Mutations in a nanobody designed against a MaoC-like domain-containing protein

A loop arginine stood out in the site on the target, a MaoC-like domain-containing protein, because the starting nanobody met it with both acidic and aromatic side chains. Nearby lay a second arginine and strands bearing threonines and hydrophobic residues. All structures and changes in binding described here came from computation, not measurement.

Target sequence: MPSAPIAVGDVPVFRRTVTETDMVLFAGITGDFAANHTDEEYMRRTVYGTRHVHGALVVGFMSTVAGRALEHARPDGLVPVSLGYDRIRFVRAVFPGQTLRLRYEFVTWDPEELRATATVAAFVEDELVAVGTHVVVWVPADPA

Starting nanobody sequence: EVQLVESGGGLVQAGGSLRLSCVASGIIFNEVWMAWYRQPPGNERDWVATIFKLETIYADSVKGRFTVSRDNAKNTLYLQMNSLEPEDTATYYCWDIDNRIWGQGTLVTVSS

A model of the two together, with the target as the first chain:
Amino acid sequence: MPSAPIAVGDVPVFRRTVTETDMVLFAGITGDFAANHTDEEYMRRTVYGTRHVHGALVVGFMSTVAGRALEHARPDGLVPVSLGYDRIRFVRAVFPGQTLRLRYEFVTWDPEELRATATVAAFVEDELVAVGTHVVVWVPADPA
Amino acid sequence: EVQLVESGGGLVQAGGSLRLSCVASGIIFNEVWMAWYRQPPGNERDWVATIFKLETIYADSVKGRFTVSRDNAKNTLYLQMNSLEPEDTATYYCWDIDNRIWGQGTLVTVSS
């Protein structure tokens, strides 16, 4: 049985202060110009008090930390491929100027399917702001 | 209808242990993210721990001292609290992240 390609106990960390520029670029790439992310006057009148970061951008940072974790999990002849994210939840709004810290923690390994699951979570200071499960599979790097 | 009922709070000396319970009804317990939060006197609620199936994550302030677990047959979430400190004094709430439902809370007081 091959051992898990991701190390137990070493939790990769990614850290980023999210800026208004990040939000504008994400909106420009995705077309998501919803008022929650773009209209300060509108948002000032809500319980949030100001524009907040796209939840999907936070998922983008989950992909970043997953990529960092998987960079060291590349056995010869195999490529890790993201199969998906399960049950992502946005626990708390994130605002421009806050620093996200993302953690990726390996949970399960299936050596027959070459499949792993990991908890991927985002924090502002010590508060959980987003959480989900990343599902990854290892496939042959060269079909020949 | 989803309901969450916490219990097991009380007065304990510093260094002591306590186990909290949260009994859930109206949910498929294994299918949702569940969390523990705590509200110290005069402060906002702080995140403590989160669980989904085998996945657990903890706030740095409690890591190594607290353990979240569940019993699917009893629809019950647990928080085992060891090496308690006065700073752990708070009302502890369980929270169903998916349904956004809070329990009523259970008070934990840790004395010096």

Residues were numbered sequentially along each chain, not by an antibody scheme. In the starting model, binder E31 in CDR1 formed a salt bridge with target R87, and binder D98 in CDR3 paired with both R87 and R89. Binder W33 and F52 also rested against R87. On the strands, binder E55 in CDR2 hydrogen-bonded to target T119 and T133, while W47 of the binder framework covered target F123 and L128.

1. Binding after F52I+Y58N+D98E was predicted to fall sharply from that of the starting design. Binder F52 had leaned on target R87, Y58 had grazed target R103, and D98 had bridged the loop arginines. The variant could not be placed reliably on the target. Keeping a negative charge at position 98 was thus not enough in this combination, although no single mutation could be blamed.

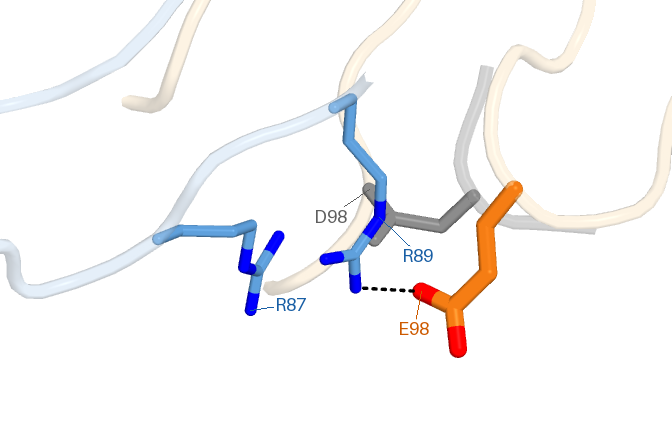
D98E beside target R87 and R89, with the old side chain in gray, the new one in orange and target residues in blue. Only one of the repeated predictions is pictured each time, with dashes for its possible hydrogen bonds; some don't hold up in repeat predictions, and the text doesn't count them.

2. If tested, E31S+L54F would be expected to trail the starting design. Binder S31 kept the backbone hydrogen bond to target R87 but lost the salt bridge. Binder L54 had only brushed target V107 and T108, and F54 brushed V107 alone. The missing charge pair was a plausible cause, but the mutations were not separated.

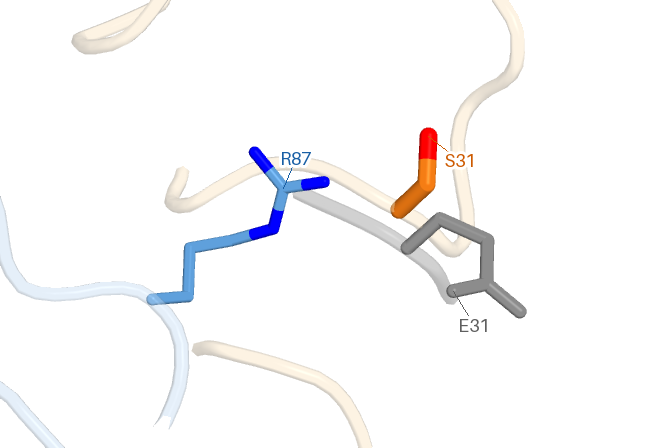
E31S beside target R87.

3. Next to the starting design, the E55Q variant was predicted to bind better, and it became the best design so far. Like the glutamate, binder Q55 lay against target V107, T119 and T133 and hydrogen-bonded to both threonines. Binder I57 also gained contact with target F123. A neutral amide of the same length may have kept these bonds while avoiding the cost of partly burying a charge.

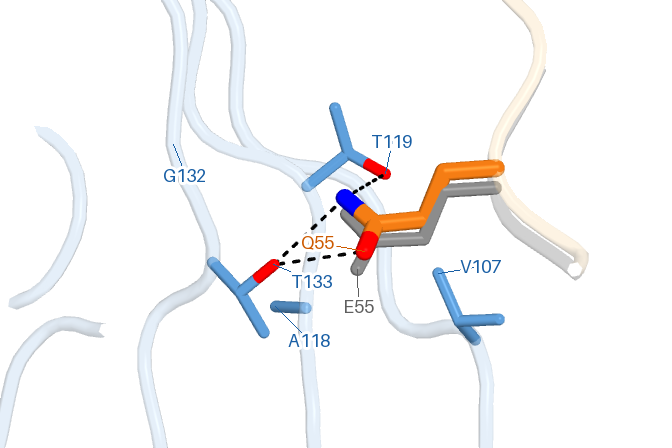
E55Q among target V107, T119, G132 and T133.

4. For Q55L+D98G, the computed verdict was a much poorer binder than the best design so far. Leucine could not reproduce the side-chain hydrogen bonds from binder Q55 to target T119 and T133, and glycine removed the carboxylate that had paired with target R87 and R89. No dependable binding arrangement emerged, and either loss could have been responsible.

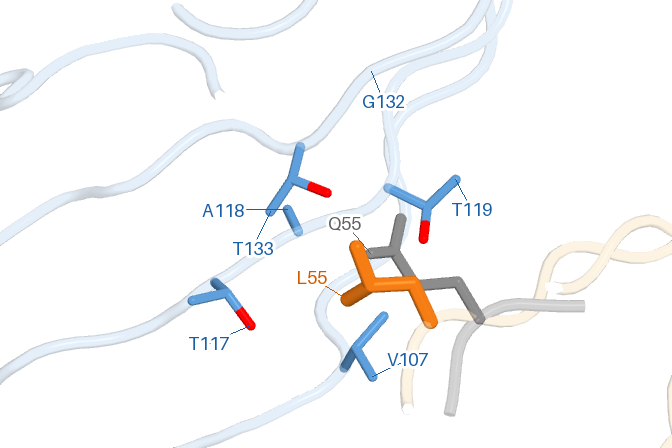
Q55L near target V107, T119, G132 and T133.

5. Binding after I57S+D98T was predicted to be greatly reduced. Binder I57 had supplied a hydrophobic surface against target T119 and F123, for which a small, polar serine seemed a poor substitute. Threonine at binder position 98 had no charge to offer target R87 and R89. The variant's position on the target was uncertain, so its new contacts could not be assessed.

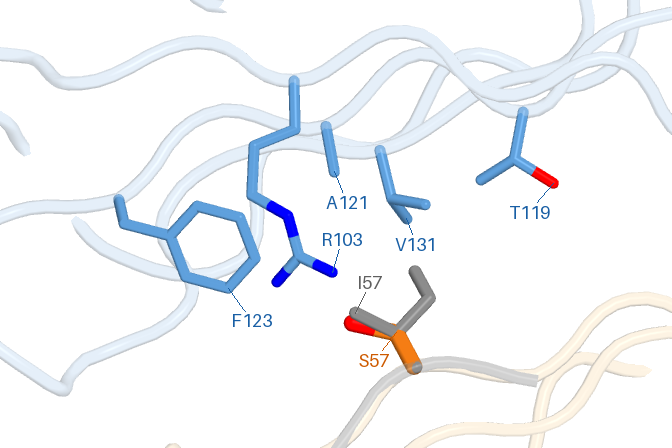
I57S laid onto the earlier design's pose, near target T119, A121 and F123.

6. In a test, F52V+Y58V would be expected to fall far behind the best design so far. Binder V52 touched target T119 in place of R87, and V58 lost the tyrosine's faint contact with target R103. Elsewhere, binder E31 lost its salt bridge to R87, W33 its hydrogen bond to the R87 backbone, and Q55 its bond to target T133. The phenylalanine ring may have steadied this region by lying against the arginine.

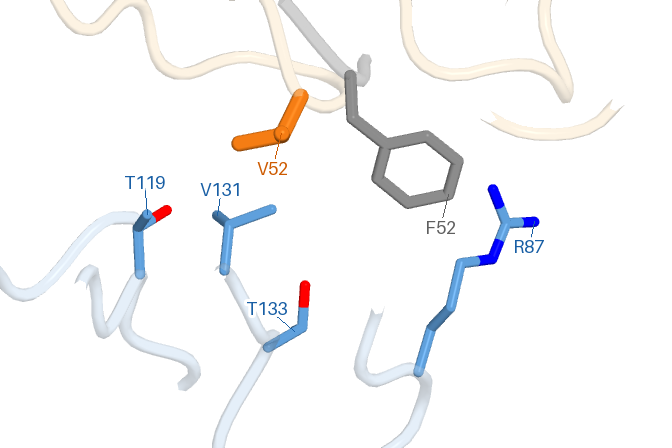
F52V with target R87, T119, V131 and T133.

7. Compared with the best design so far, the N30D+K53R+I57V variant was modelled as binding better, and all three mutations were carried forward with E55Q. Binder positions 30 and 53 made no lasting target contact before or after. Binder V57 stayed against target F123 but no longer reached T119, and binder E31 lost its salt bridge to target R87. These contacts did not explain the gain.

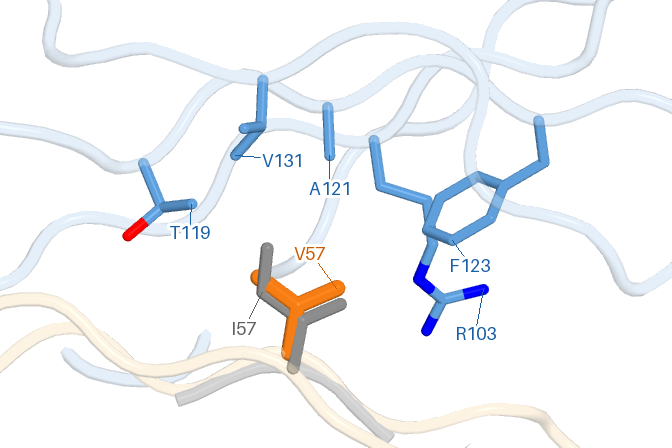
I57V near target T119, A121 and F123.

8. The prediction for F52L+L54F+A59V was a severely impaired binder. Binder L52 lay against target T119 and V131 instead of R87, F54 remained peripheral, and V59 made closer contact with target D126. Binder W33 gained contact with R87 but lost its hydrogen bond to that backbone, while binder Q55 left target T133 and bonded to target E105. The resemblance to variant 6 suggested that aliphatic side chains could not replace the ring at position 52, though neither variant isolated that change.

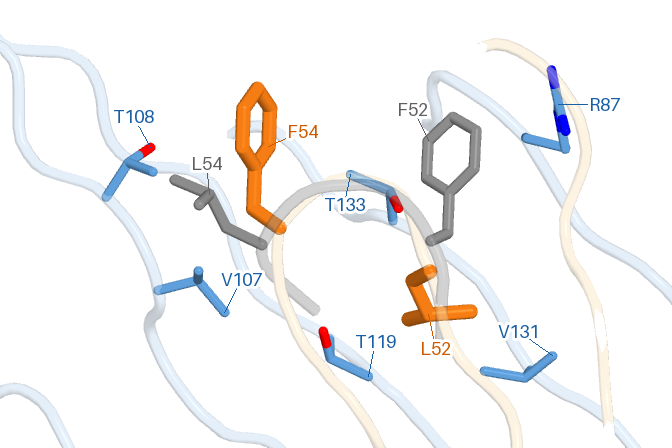
F52L and L54F with target R87, V107, T119 and V131.

9. Predicted binding after Q55V dropped steeply. Binder Q55 had reached target V107, T119 and T133, whereas the valine variant had no reliable placement. As the sole mutation, it marked position 55 as sensitive. A short, branched hydrocarbon probably lacked both the reach and the polar group needed by the two threonines.

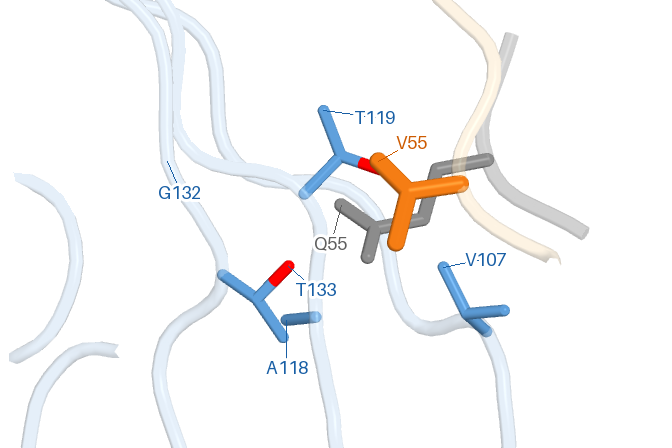
Q55V among target V107, T119, G132 and T133.

10. If tested, T50I would be expected to come out behind the best design so far. Both side chains rested against target L128, but with isoleucine, binder W47 lost its packing against target E127 and binder I97 lost target V91. The added bulk may have shifted the nanobody enough to loosen contacts elsewhere.

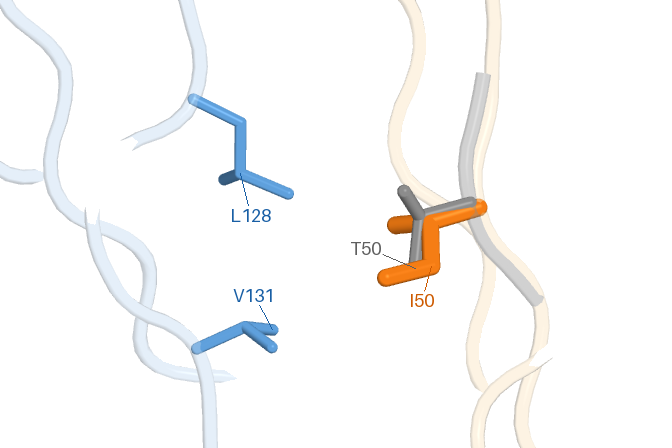
T50I beside target L128 and V131.

11. Next to the best design so far, the I28N+W95Y variant was predicted to bind better, and both mutations were retained. Neither binder position held a steady target contact just before or after the change, although W95 had touched target V91 in the starting design. The salt bridge from binder E31 to target R87 returned. An indirect effect on loop shape was possible, but it could not be assigned to either mutation.

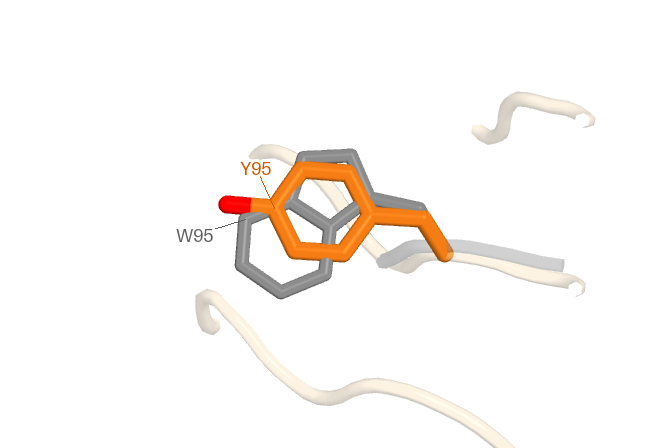
W95Y, with no target residue close enough to be drawn.

12. For Q55L alone, the computed verdict was a greatly weakened binder. Leucine kept contact with target V107, T119 and T133, but gave up the hydrogen bonds to both threonines and the one that Q55 by then made to the target G132 backbone. Binder V57 gained target A121, while binder W47 lost packing against target E127 and binder S61 lost its bonds to target D126. Filling the space apparently could not compensate for leaving its polar groups unpartnered.

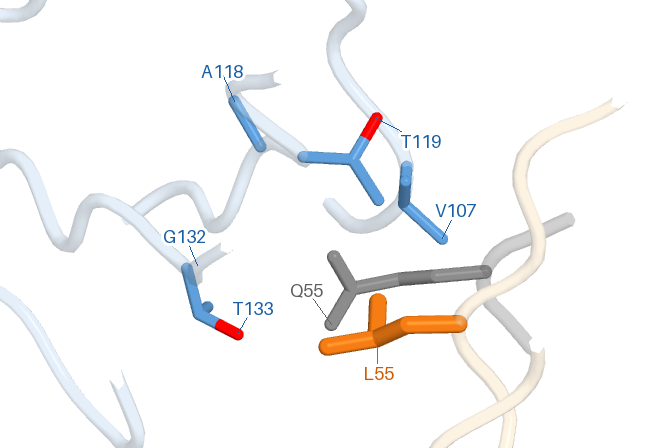
Q55L among target V107, T119, G132 and T133.

13. Binding after L54I+Y58A+D98N was computed to be far weaker. Binder L54 had been marginal to the interface, Y58 had made a backbone hydrogen bond to target R103, and D98 had paired with target R87 and R89. No trustworthy complex was obtained. Asparagine resembles aspartate without its charge, so the lost salt bridges were a likely contributor, though removal of the tyrosine may also have mattered.

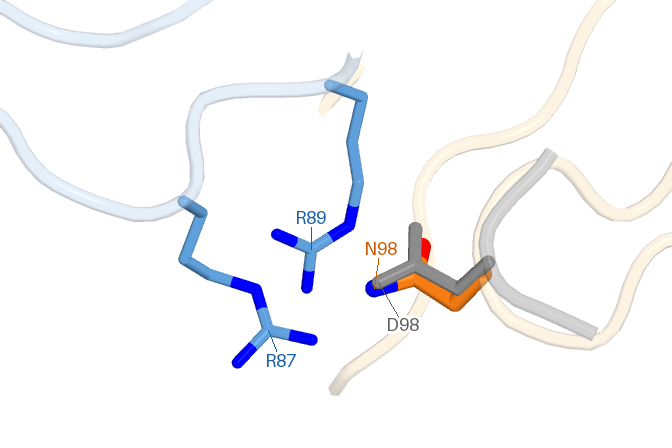
D98N laid onto the earlier design's pose, beside target R87 and R89.

14. In a test, W33L+T50W+F52Q would be expected to lag far behind the best design so far. Binder W33 had hydrogen-bonded to the target R87 backbone and lain across target R89, V131 and G132, while binder T50 met target L128 and F52 met R87. The variant found no convincing fit. It removed two aromatic side chains and added a large one where even isoleucine had been unfavorable, and any of these changes could have contributed.

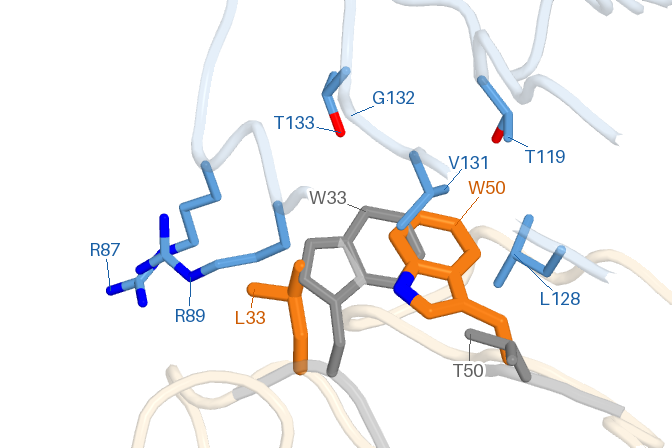
W33L and T50W with target R87, R89, L128, V131 and G132.

15. Relative to the best design so far, the Q55D variant was predicted to bind worse. Binder D55 still hydrogen-bonded to target T119 and T133 but no longer reached V107 or the G132 backbone. Binder S61 lost its bonds to target D126, and binder V57 gained target A121. The penalty was smaller than with leucine or valine, suggesting that the threonine bonds partly offset a shorter, charged side chain.

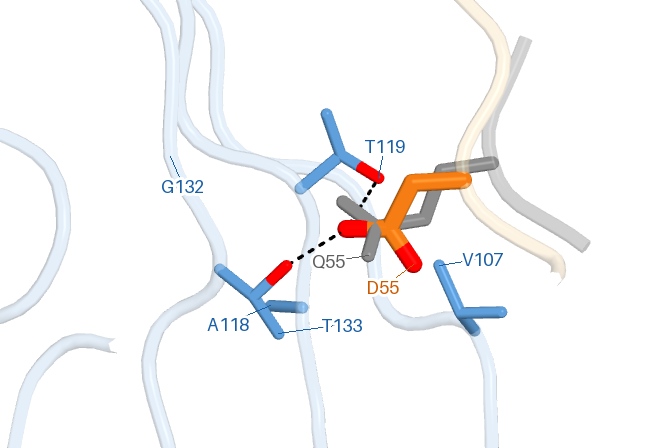
Q55D among target V107, T119, G132 and T133.

16. The prediction for L54Y+Q55S was a much poorer binder. Binder Y54, like the leucine, only skimmed target V107 and T108. Binder S55 kept its hydrogen bond to target T119 but lost V107, G132 and T133. Binder V57 again gained target A121, but binder D60 and S61 lost backbone hydrogen bonds to target D126, and W47 lost packing against target E127. Serine was probably too short to span the threonines, although an effect of the tyrosine could not be excluded.

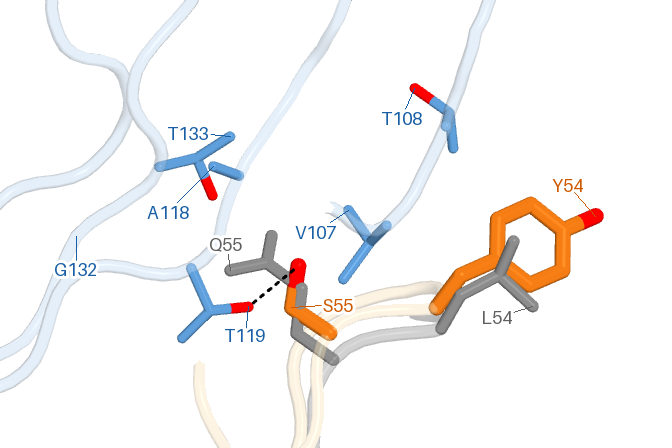
Q55S and L54Y with target V107, T108, T119 and T133.

The best design overall was variant 11, which carried I28N+N30D+K53R+E55Q+I57V+W95Y. It was predicted to bind far better than the starting nanobody, and its interface was modelled with confidence.

Final sequence: EVQLVESGGGLVQAGGSLRLSCVASGINFDEVWMAWYRQPPGNERDWVATIFRLQTVYADSVKGRFTVSRDNAKNTLYLQMNSLEPEDTATYYCYDIDNRIWGQGTLVTVSS

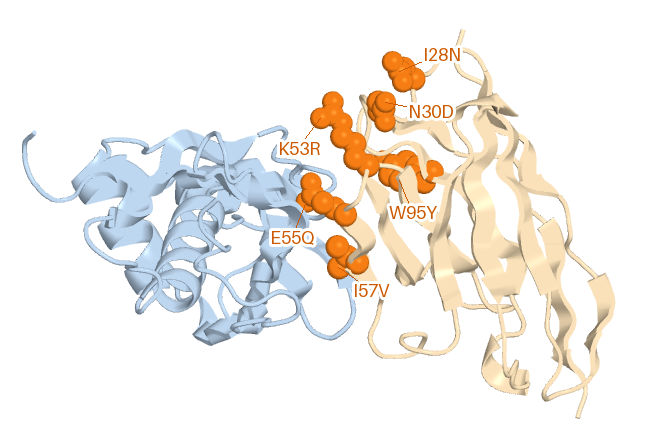
The whole final complex, with the target in pale blue, the binder in pale orange and side chains that differ from the start as orange spheres.

The predictions most clearly favored a long, neutral, polar side chain at binder position 55, where glutamine bonded to target T119, T133 and the G132 backbone while touching V107. Acids there fared worse, and hydrophobic residues far worse. Around target R87 and R89, the favored designs kept aspartate at binder position 98, glutamate at 31 and the aromatic W33 and F52, although these were only ever changed alongside other mutations. Target F123 and L128 were covered by binder W47, a small T50 and a hydrophobic V57. At the polar edge of the final model, binder D60 paired with target R101 and R103, and binder S61 bonded to target D126. The predictions argued against adding bulk at binder position 50, shortening or removing the polar side chain at 55 and, less certainly, giving up the acids and aromatic rings that met the target's loop arginines.